# Reading an antibody interface with a bacterial CYTH domain-containing protein

Target, a bacterial CYTH domain-containing protein: MTLKVNFECSKREKVVKNLELKVPLNDYEGCINELEKMSARFECELDQTDTYFRVSSGRLKLRQMADCSELIGYHRANDQSSRLSNYQIMPVSNPSILKQILKETLGVRGLVVKKRYLWLLDNTRIHLDFVKDLGQFIELETVMQHHSIQTATNEHNQIKRRLKICSITPVGESYIDLLIDGFSR

Starting antibody variable domains: VH: QVQLQQSGPEVVKPGASVKMSCKASGYIFTRYTMHWVRQKPGQGLDWIGYIDPSNGDTDYDEKFKGKATLTSDTSTSTAYMELSSLRSEDTAVYYCARNILPSITFRTFGYWGQGTLVTVSS VL: DIVMTQSPDSLAVSLGERVTMNCKSSQSLISSSDEFDDLAWYQQKPGQSPKLLIYWAYFRASGVPDRFSGSGSGTDFTLTISSVQAEDVAVYYCQQSLSGATFGGGTKLEIK

A model of the two together, with the target as the first chain:
């Protein structure tokens, strides 16, 4: 398959449970080489603009991509280890109107602009992220929908070891938190 | 370990053509575009063009259209450049170079061959 | 066509000094599709192939020491070496990748 920058909007269920981890990416060459050795599939390049809105609980963002947009709500602890996350995802056909409504009623917390290189291995999505004004990161998302937490944890940890990221201190904060806090510190 | 191994130096007469090779290893050849860059003695760098090995698509900088022809062989993971109608000012080192990321629009070269010296002697 | 202009043509500094060098493009390098600056920096030591240092104006390539940093946006860009080491003697090139690829003329760095 030619390397197409194409990504169909998520048809995931309204609630998605993932075991996920985010770490700074210091050696993208080494990471890509390991992904290829594991026979991971390169899926696509994604340009994502996430608008975060001010909410009293959890996180709410509108993700805009070339072909589709999604409204995403979730709760996640800022933990420096792999963690469970629960997402609710709604496809959005009119992102400009929704964005304006939410901006006027809730207010915008900030923007995250990133390029994401998506690799797939078994039940794990492996994201190589380049985040404007912040840096490079790798995110692992091991989907639990068809597997026990033990099976997902085993896969997740095996991938962490293969990618040689076990010794890197994970980032518990979302990109928007890092952008806001990093600017003040 | 990504490696780009280029063919050896060439000495040719004006008017001749030369075809040089760039053998890729350590990655999936069709996943990345391959680029070519010229460096004349004591001078800077000139982008020549690229080939997408997955489908054979090419694009060239305007000054190399008609001068350079890019091809590849996916069975041997090898990219080729042919330069035609060589003149003394074509004397240069010619590099192959690969993007750092799997994107056809990204033209940032993280891996370079060792260069092929082409000398056009009168 | 996008023209890339580097300054100065050459400079000489003492070991440990901070160095800046400049790159200017004839038009903005901000990509309309993703808002990243399509600007890279390369180092070329004598007799060697170029080595990528910086891409998208700020992102340091793998294995590049922390003393190298890029800054700027739009048309004006800077490469900074915070504390010059002996192995940094090289010619430095900027490169636009918004339309085709175009390299600047280079800045030669020497140690006094």
């Amino acid at each position: 398959m030619t390397l197409k920058v194409n990504f169909e909007c998520s048809k995931r269920e309204k609630v998605v449970k993932n075991l996920e981890l985010k770490v700074p990416l210091n050696d993208y060459e080494g990471c890509i080489n390991e992904l290829e050795k594991m026979s991971a599939r390169f899926e696509c390049e994604l340009d994502q603009t996430d608008t975060y809105f001010r909410v009293s609980s959890g996180r709410l963002k509108l993700r805009q991509m070339a072909d589709c947009s999604e409204l995403i709500g979730y709760h996640r602890a800022n933990d420096q280890s792999s963690r469970l996350s629960n997402y609710q995802i709604m496809p959005v056909s009119n992102p400009s109107i929704l964005k304006q409504i939410l901006k006027e009623t809730l207010g915008v917390r900030g923007l995250v602009v990133k390029k994401r290189y998506l690799w797939l291995l078994d039940n794990t999505r492996i994201h190589l992220d380049f985040v404007k004004d912040l840096g490079q990161f790798i995110e692992l998302e091991t989907v639990m929908q068809h597997h026990s937490i033990q099976t997902a944890t085993n896969e997740h940890n095996q991938i962490k070891r293969r990618l040689k990221i076990c010794s890197i201190t994970p980032v518990g904060e979302s990109y928007i938190d890092l952008l806001i806090d990093g600017f003040s510190r | 370990q990504v490696q780009l191994q280029q063919s050896g130096p060439e000495v040719v007469k004006p008017g001749a053509s030369v075809k040089m090779s760039c053998k890729a290893s350590g990655y999936i050849f069709t996943r990345y575009t391959m680029h070519w860059v010229r460096q004349k003695p004591g001078q800077g760098l000139d982008w020549i063009g690229y080939i997408d090995p997955s489908n054979g698509d090419t694009d060239y900088d305007e000054k190399f259209k008609g001068k350079a022809t890019l091809t590849s062989d996916t069975s041997t993971s090898t990219a080729y450049m042919e330069l035609s109608s060589l003149r003394s000012e074509d004397t240069a080192v010619y590099y192959c170079a690969r993007n750092i990321l799997p994107s056809i629009t990204f033209r940032t070269f993280g891996y370079w061959g060792q260069g092929t010296l082409v000398t056009v002697s009168s | 066509d996008i023209v890339m202009t580097q300054s100065p043509d050459s400079l000489a500094v003492s070991l440990g000094e901070r160095v800046t060098m400049n790159c200017k493009s004839s038009q903005s390098l901000i990509s309309s599709s993703d808002e990243f600056d399509d600007l890279a920096w390369y180092q070329q030591k004598p007799g060697q192939s170029p080595k990528l240092l910086i891409y998208w104006a700020y992102f340091r390539a793998s294995g590049v020491p922390d003393r190298f940093s890029g800054s700027g946006s739009g048309t004006d860009f800077t490469l900074t070496i915070s504390s010059v080491q002996a192995e940094d003697v090289a010619v430095y090139y900027c490169q636009q990748s918004l339309s085709g690829a175009t390299f600047g003329g280079g800045t030669k760095l020497e140690i006094k």

H: and L: mark the antibody's heavy and light chains, each numbered sequentially, and residues without a prefix belong to the target. All structures and binding outcomes here are computational estimates, and none has been measured.

The site spans a helix carrying Y28, E29 and E36 and neighboring strands carrying F42, Y117, W119 and F130, with D27, D47, K115 and K132 around them. At the start, the heavy chain reaches the helix and the F42/Y117 surface, while the light chain covers K115 and F130 and touches the beginning of the helix.

Each design is compared with the parent sequence, meaning the best one so far.

## Design 1

Problem: With H:I104K/L:E35L, is the complex predicted to be more or less stable?

Solution: More stable, and this becomes the parent sequence. In CDR-L1, L:E35 makes only a backbone hydrogen bond to K132, whereas leucine rests against V113 and K132. A nonpolar side chain plausibly suits the valine and the lysine's hydrocarbon stem. Position H:104 has no consistent target contact before or after, and H:I100 and L:Y55 lose touch with Y28. The leucine is the more visible explanation, but neither swap is tested alone.

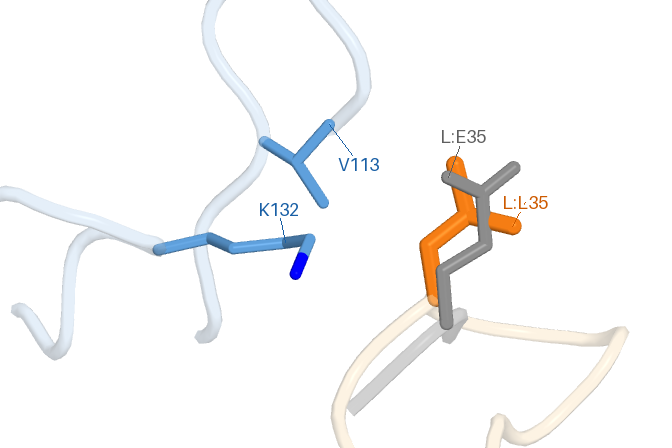
L:E35L beside V113 and K132, with the old side chain gray, the new one orange and target residues blue. Only one of the repeated predictions is pictured each time, with dashes for its possible hydrogen bonds; the text follows the consensus of the predictions, so the two can differ.

## Design 2

Problem: Is H:R31N/L:S62D a predicted improvement over the parent sequence?

Solution: No, it is a step backward, and both swaps are dropped. H:R31 in CDR-H1 forms a salt bridge with E36 and lies against F42 and W119. The shorter asparagine manages only a hydrogen bond to E36. In CDR-L2, aspartate keeps the hydrogen bonds L:S62 makes to the Y28 and E29 backbone, but loses the one to D27 and puts negative charge beside D27 and E29. Lost aromatic contact and repulsion could both contribute.

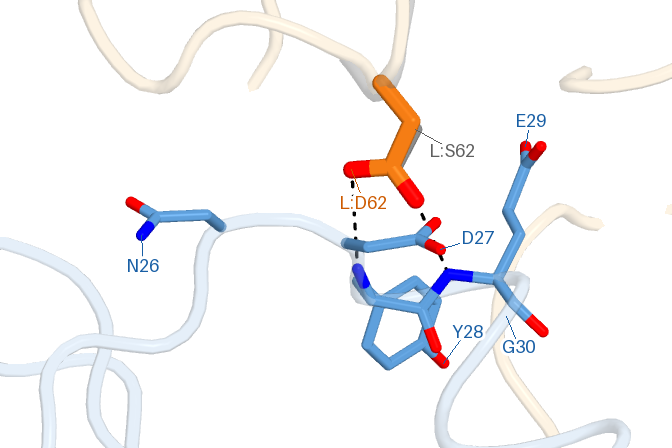
L:S62D with N26, D27, Y28, E29 and G30.

## Design 3

Problem: Does L:Y55F/L:S62R reduce predicted affinity?

Solution: No, it stays about level, so the parent sequence stands. Arginine forms salt bridges with D27 and E29 but gives up the serine's hydrogen bonds, including those to the helix backbone. At framework position L:55, phenylalanine stays on F130 and adds Y28, but lacks the hydroxyl that bonds to Q136. Gains and losses may cancel.

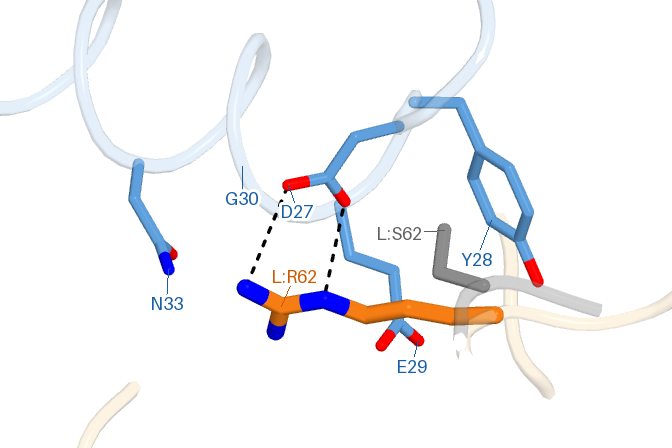
L:S62R with D27, Y28, E29, G30 and N33.

## Design 4

Problem: Does L:Y55Q/L:W56L enhance predicted binding?

Solution: No, it is essentially unaltered, and neither swap is kept. Both replacements still touch F130, although L:55 loses its hydrogen bond to Q136 and L:56, in CDR-L2, no longer reaches K115. Smaller side chains may cover F130 adequately here.

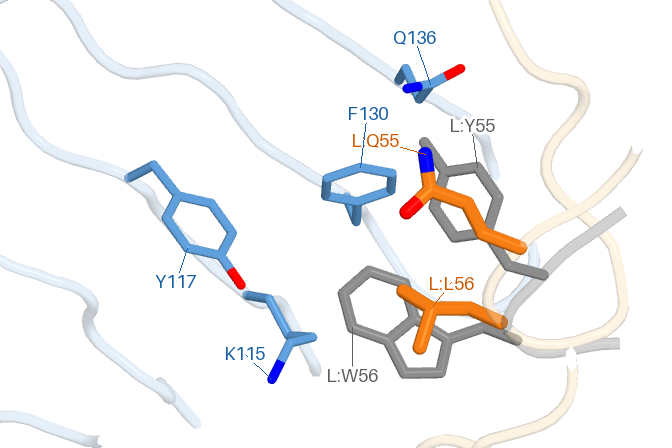
L:W56L and L:Y55Q with K115, Y117, F130 and Q136.

## Design 5

Problem: Is H:I28V/H:R31Y predicted to bind better, worse or the same?

Solution: Better, and both swaps pass into the parent sequence. Tyrosine gives up the arginine's salt bridge with E36, keeps contact with F42 and W119, and adds a hydrogen bond to the F42 backbone. H:I28 only grazes E36, while valine sits against it and bonds to it through the backbone. H:Y32 also settles onto E36. CDR-H1 appears to fit more closely as a whole, so the credit belongs to the pair.

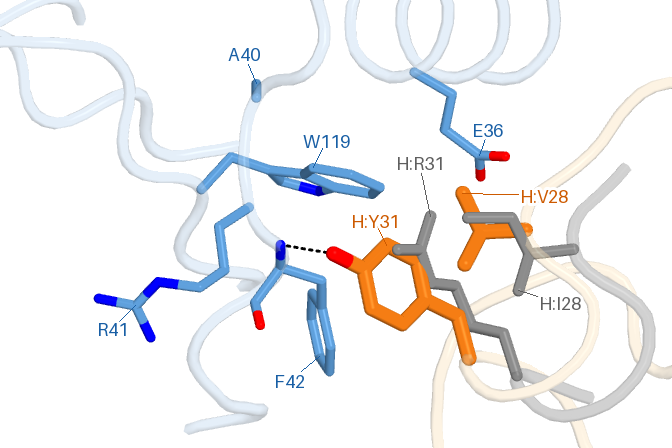
H:R31Y and H:I28V with E36, A40, R41, F42 and W119.

## Design 6

Problem: If H:P102M/L:D34N goes in, is the modelled complex more or less stable?

Solution: Much less stable, and the design is discarded. H:P102 in CDR-H3 lies against F42 and Y117. Methionine also reaches I32 and W119, yet H:V28, H:Y31 and H:Y32 lose their hydrogen bonds to the target. A longer, flexible side chain may unsettle the neighboring loop. In CDR-L1, asparagine removes the charge clash of L:D34 with D47, but also its salt bridge and packing with K115.

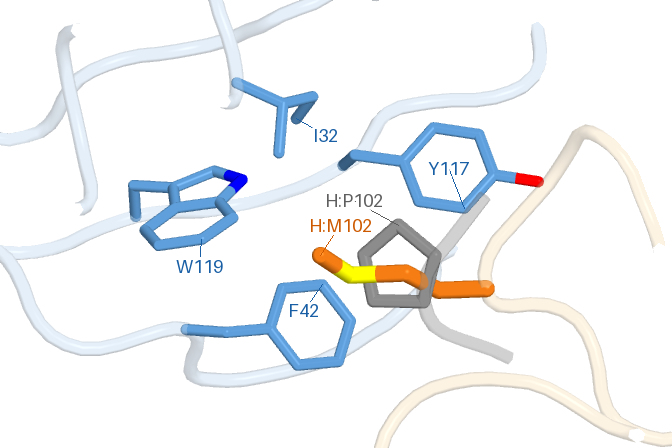
H:P102M with I32, F42, Y117 and W119.

## Design 7

Problem: Does H:P102E/H:Y111F improve on the parent sequence in predicted binding?

Solution: No, it falls behind and is set aside. Glutamate bonds to Y28 but brings a charge among F42, Y117 and W119, where shedding water is probably costly. At H:111, also in CDR-H3, phenylalanine touches E29 without the tyrosine's hydrogen bond. H:Y32 also loses its hold on E36.

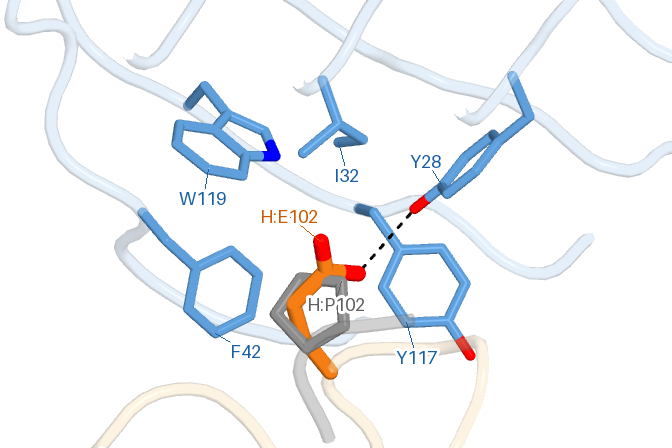
H:P102E with Y28, I32, F42, Y117 and W119.

## Design 8

Problem: Does H:P102R/L:F59M lower the expected affinity?

Solution: Yes, sharply, so the parent sequence stays. In CDR-L2, methionine preserves the contacts of L:F59 with F130, G135 and Q136. Arginine at H:102 keeps F42 but loses Y117, while H:V28 leaves E36 and H:Y31 loses its bond to the F42 backbone. Suspicion falls on replacing the compact, rigid proline, as in designs 6 and 7, though each includes another swap.

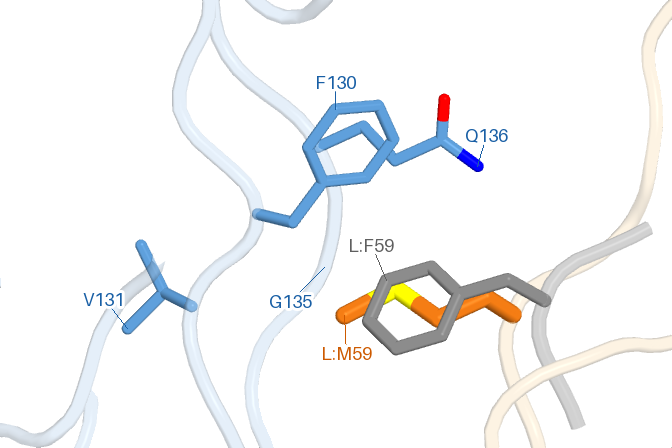
L:F59M with F130, V131, G135 and Q136.

## Design 9

Problem: Does H:Y31V/H:I100R strengthen binding in the model?

Solution: No, it weakens it greatly, and neither swap survives. Valine touches F42 but loses W119 and the backbone hydrogen bond, and the hydrogen bonds from H:V28 and H:Y32 to E36 disappear too. In CDR-H3, arginine turns the contact of H:I100 with E29 into a salt bridge and reaches Y28. That attraction apparently cannot offset a loosened CDR-H1, and the arginine's bulk may itself be a cost.

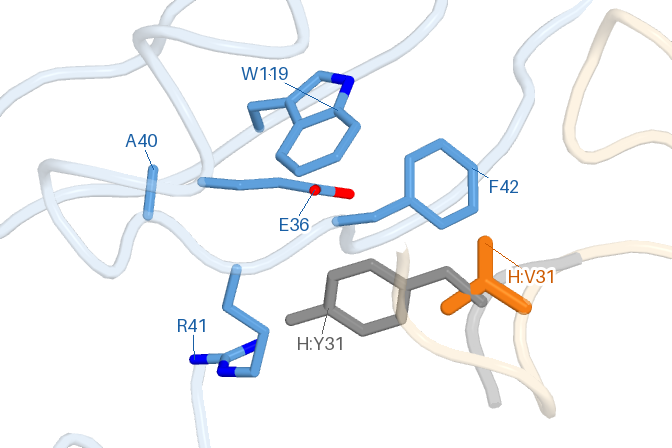
H:Y31V with E36, A40, R41, F42 and W119.

## Design 10

Problem: Is H:Y31F/L:L35A expected to be better, worse or the same for binding?

Solution: Worse, so it is not carried forward. Phenylalanine keeps F42 and W119 and touches E36, but has no hydroxyl for the F42 backbone. Alanine gives up the leucine's packing against V113 and K132, leaving a backbone hydrogen bond to K132. Either loss could matter.

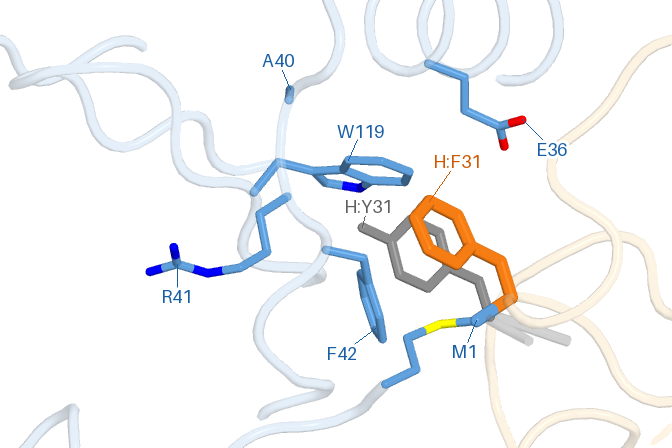
H:Y31F with M1, E36, A40, R41, F42 and W119.

## Design 11

Problem: With H:Y31F/L:D34S, is the predicted complex more or less stable?

Solution: About equally stable, leaving the parent sequence in place. Phenylalanine behaves as in design 10. Serine stays against D47 and K115, shedding both the repulsion from the former and the salt bridge with the latter, and L:S33 gains a hydrogen bond to D47. Either the tyrosine hydroxyl matters little, or the serine compensates for its loss.

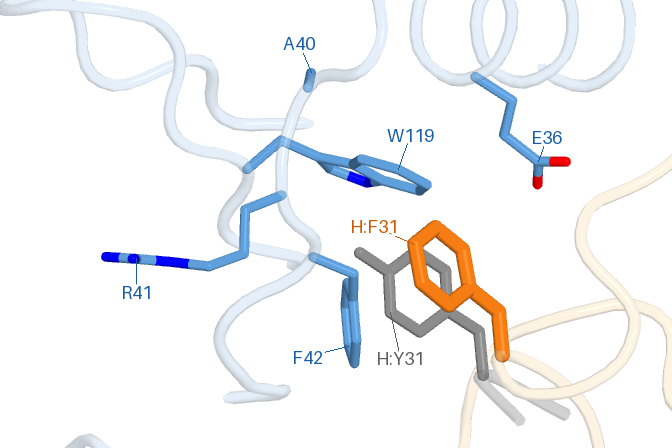
H:Y31F with E36, A40, R41, F42 and W119.

## Design 12

Problem: Is H:L101F/L:F36S a predicted improvement?

Solution: No, it is a large step backward and is dropped. Phenylalanine at H:101 in CDR-H3 keeps the leucine's contacts with Y117 and F130 and adds Y28. In CDR-L1, however, L:F36 spreads across V113, K114, K115, F130 and K132, and serine holds none of them consistently. Losing that broad nonpolar contact is the likelier cause, although crowding at H:101 cannot be excluded.

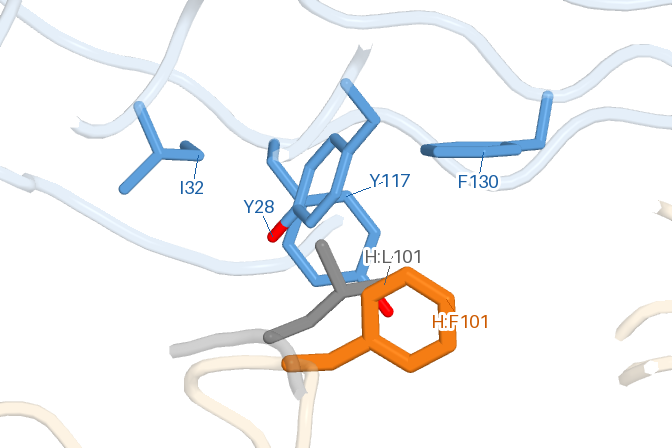
H:L101F with Y28, I32, Y117 and F130.

## Design 13

Problem: Does H:Y27L/L:L35V reduce the computed affinity?

Solution: No, it remains much the same, and the parent sequence is retained. Position H:27 in CDR-H1 only brushes E36 with either side chain. Valine at L:35 keeps V113 and exchanges K132 for K114 and K115, while L:D34 moves off D47 and stops packing against K115. Either branched nonpolar residue seems to serve at L:35.

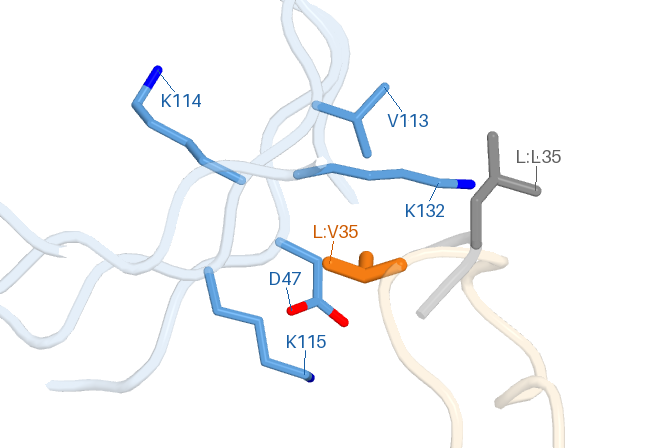
L:L35V with D47, V113, K114, K115 and K132.

## Design 14

Problem: Does H:F106V/L:D34S enhance modelled binding?

Solution: Yes, and this becomes the parent sequence. Serine again keeps contact with D47 and K115, and L:S33 again bonds to D47. Relieving the repulsion may be worth more than the lost salt bridge. H:F106 in CDR-H3 has no lasting target contact and valine only skims E45 and Y117, so contacts say little about its role. Designs 11 and 14 together fit a helpful serine without isolating it.

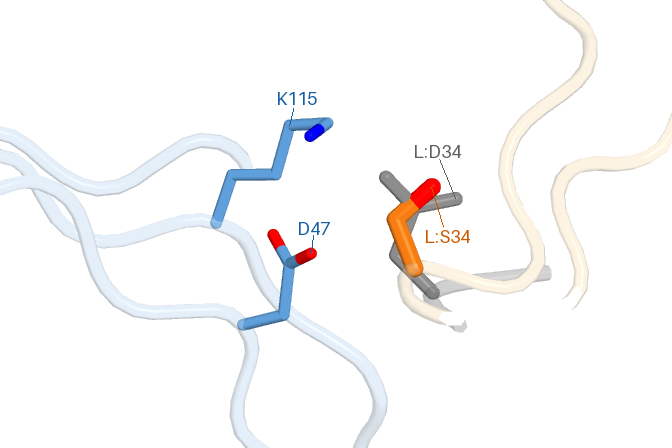
L:D34S with D47 and K115.

## Design 15

Problem: Is H:I100L/H:L101V predicted to be better, worse or the same?

Solution: About the same, so neither swap is adopted. Leucine at H:100 has only a faint contact with E29, where isoleucine rests against it. Valine at H:101 keeps Y117 and trades F130 for Y28. Modest changes in nonpolar shape appear tolerated here.

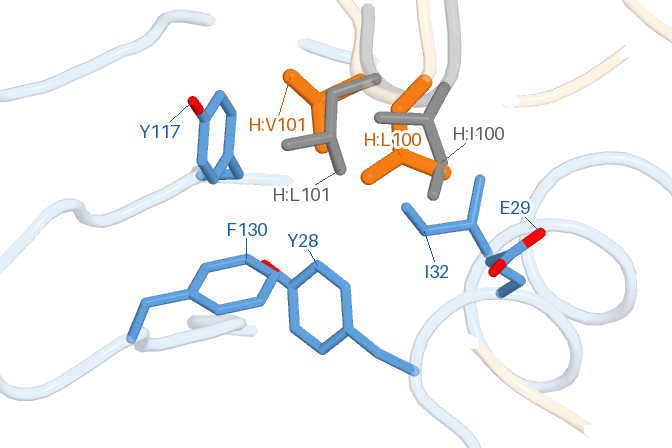
H:L101V and H:I100L with Y28, E29, I32, Y117 and F130.

## The resulting antibody

The best overall is design 14, carrying H:I28V/H:R31Y/H:I104K/H:F106V/L:D34S/L:E35L. It is predicted to bind far better than the starting antibody, with a confidently modelled interface.

Final sequence: VH: QVQLQQSGPEVVKPGASVKMSCKASGYVFTYYTMHWVRQKPGQGLDWIGYIDPSNGDTDYDEKFKGKATLTSDTSTSTAYMELSSLRSEDTAVYYCARNILPSKTVRTFGYWGQGTLVTVSS VL: DIVMTQSPDSLAVSLGERVTMNCKSSQSLISSSSLFDDLAWYQQKPGQSPKLLIYWAYFRASGVPDRFSGSGSGTDFTLTISSVQAEDVAVYYCQQSLSGATFGGGTKLEIK

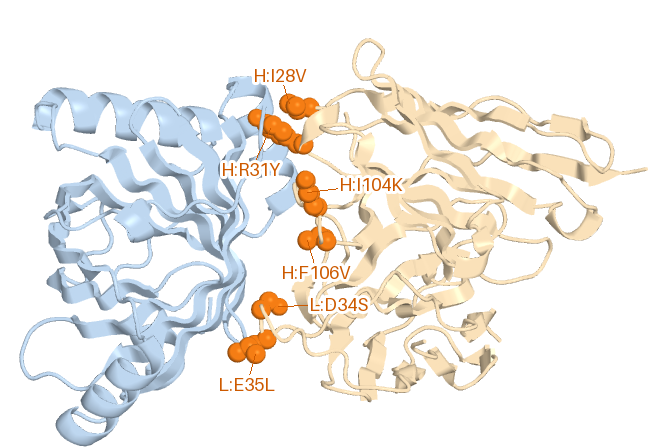
The whole final complex, with the target pale blue, the binder pale orange and side chains that differ from the start as orange spheres.

## What this target wants from a binder

Because the swaps come in pairs, these preferences are inferences. On the heavy chain, the predictions favor an aromatic ring at H:31 against F42 and W119, with tyrosine also bonding to the F42 backbone, and H:V28 and H:Y32 holding E36. They favor proline at H:102 against F42 and Y117, with medium-sized nonpolar residues at H:100 and H:101.

On the light chain, they favor phenylalanine at L:36 across the V113 to K115 strand and F130, leucine or valine at L:35, and a small neutral serine at L:34 beside D47. Serine at L:62 suits the beginning of the helix, while L:55 and L:56 tolerate some change as long as F130 stays covered.

The predictions argue against long or charged replacements for H:P102, small side chains at H:31 or L:36, and acidic residues facing D27, E29 or D47. An added salt bridge is not enough to improve a design here, and those predicted to bind worst tend to loosen the hold of CDR-H1 on E36 and F42 or strip away the broad contact of L:F36.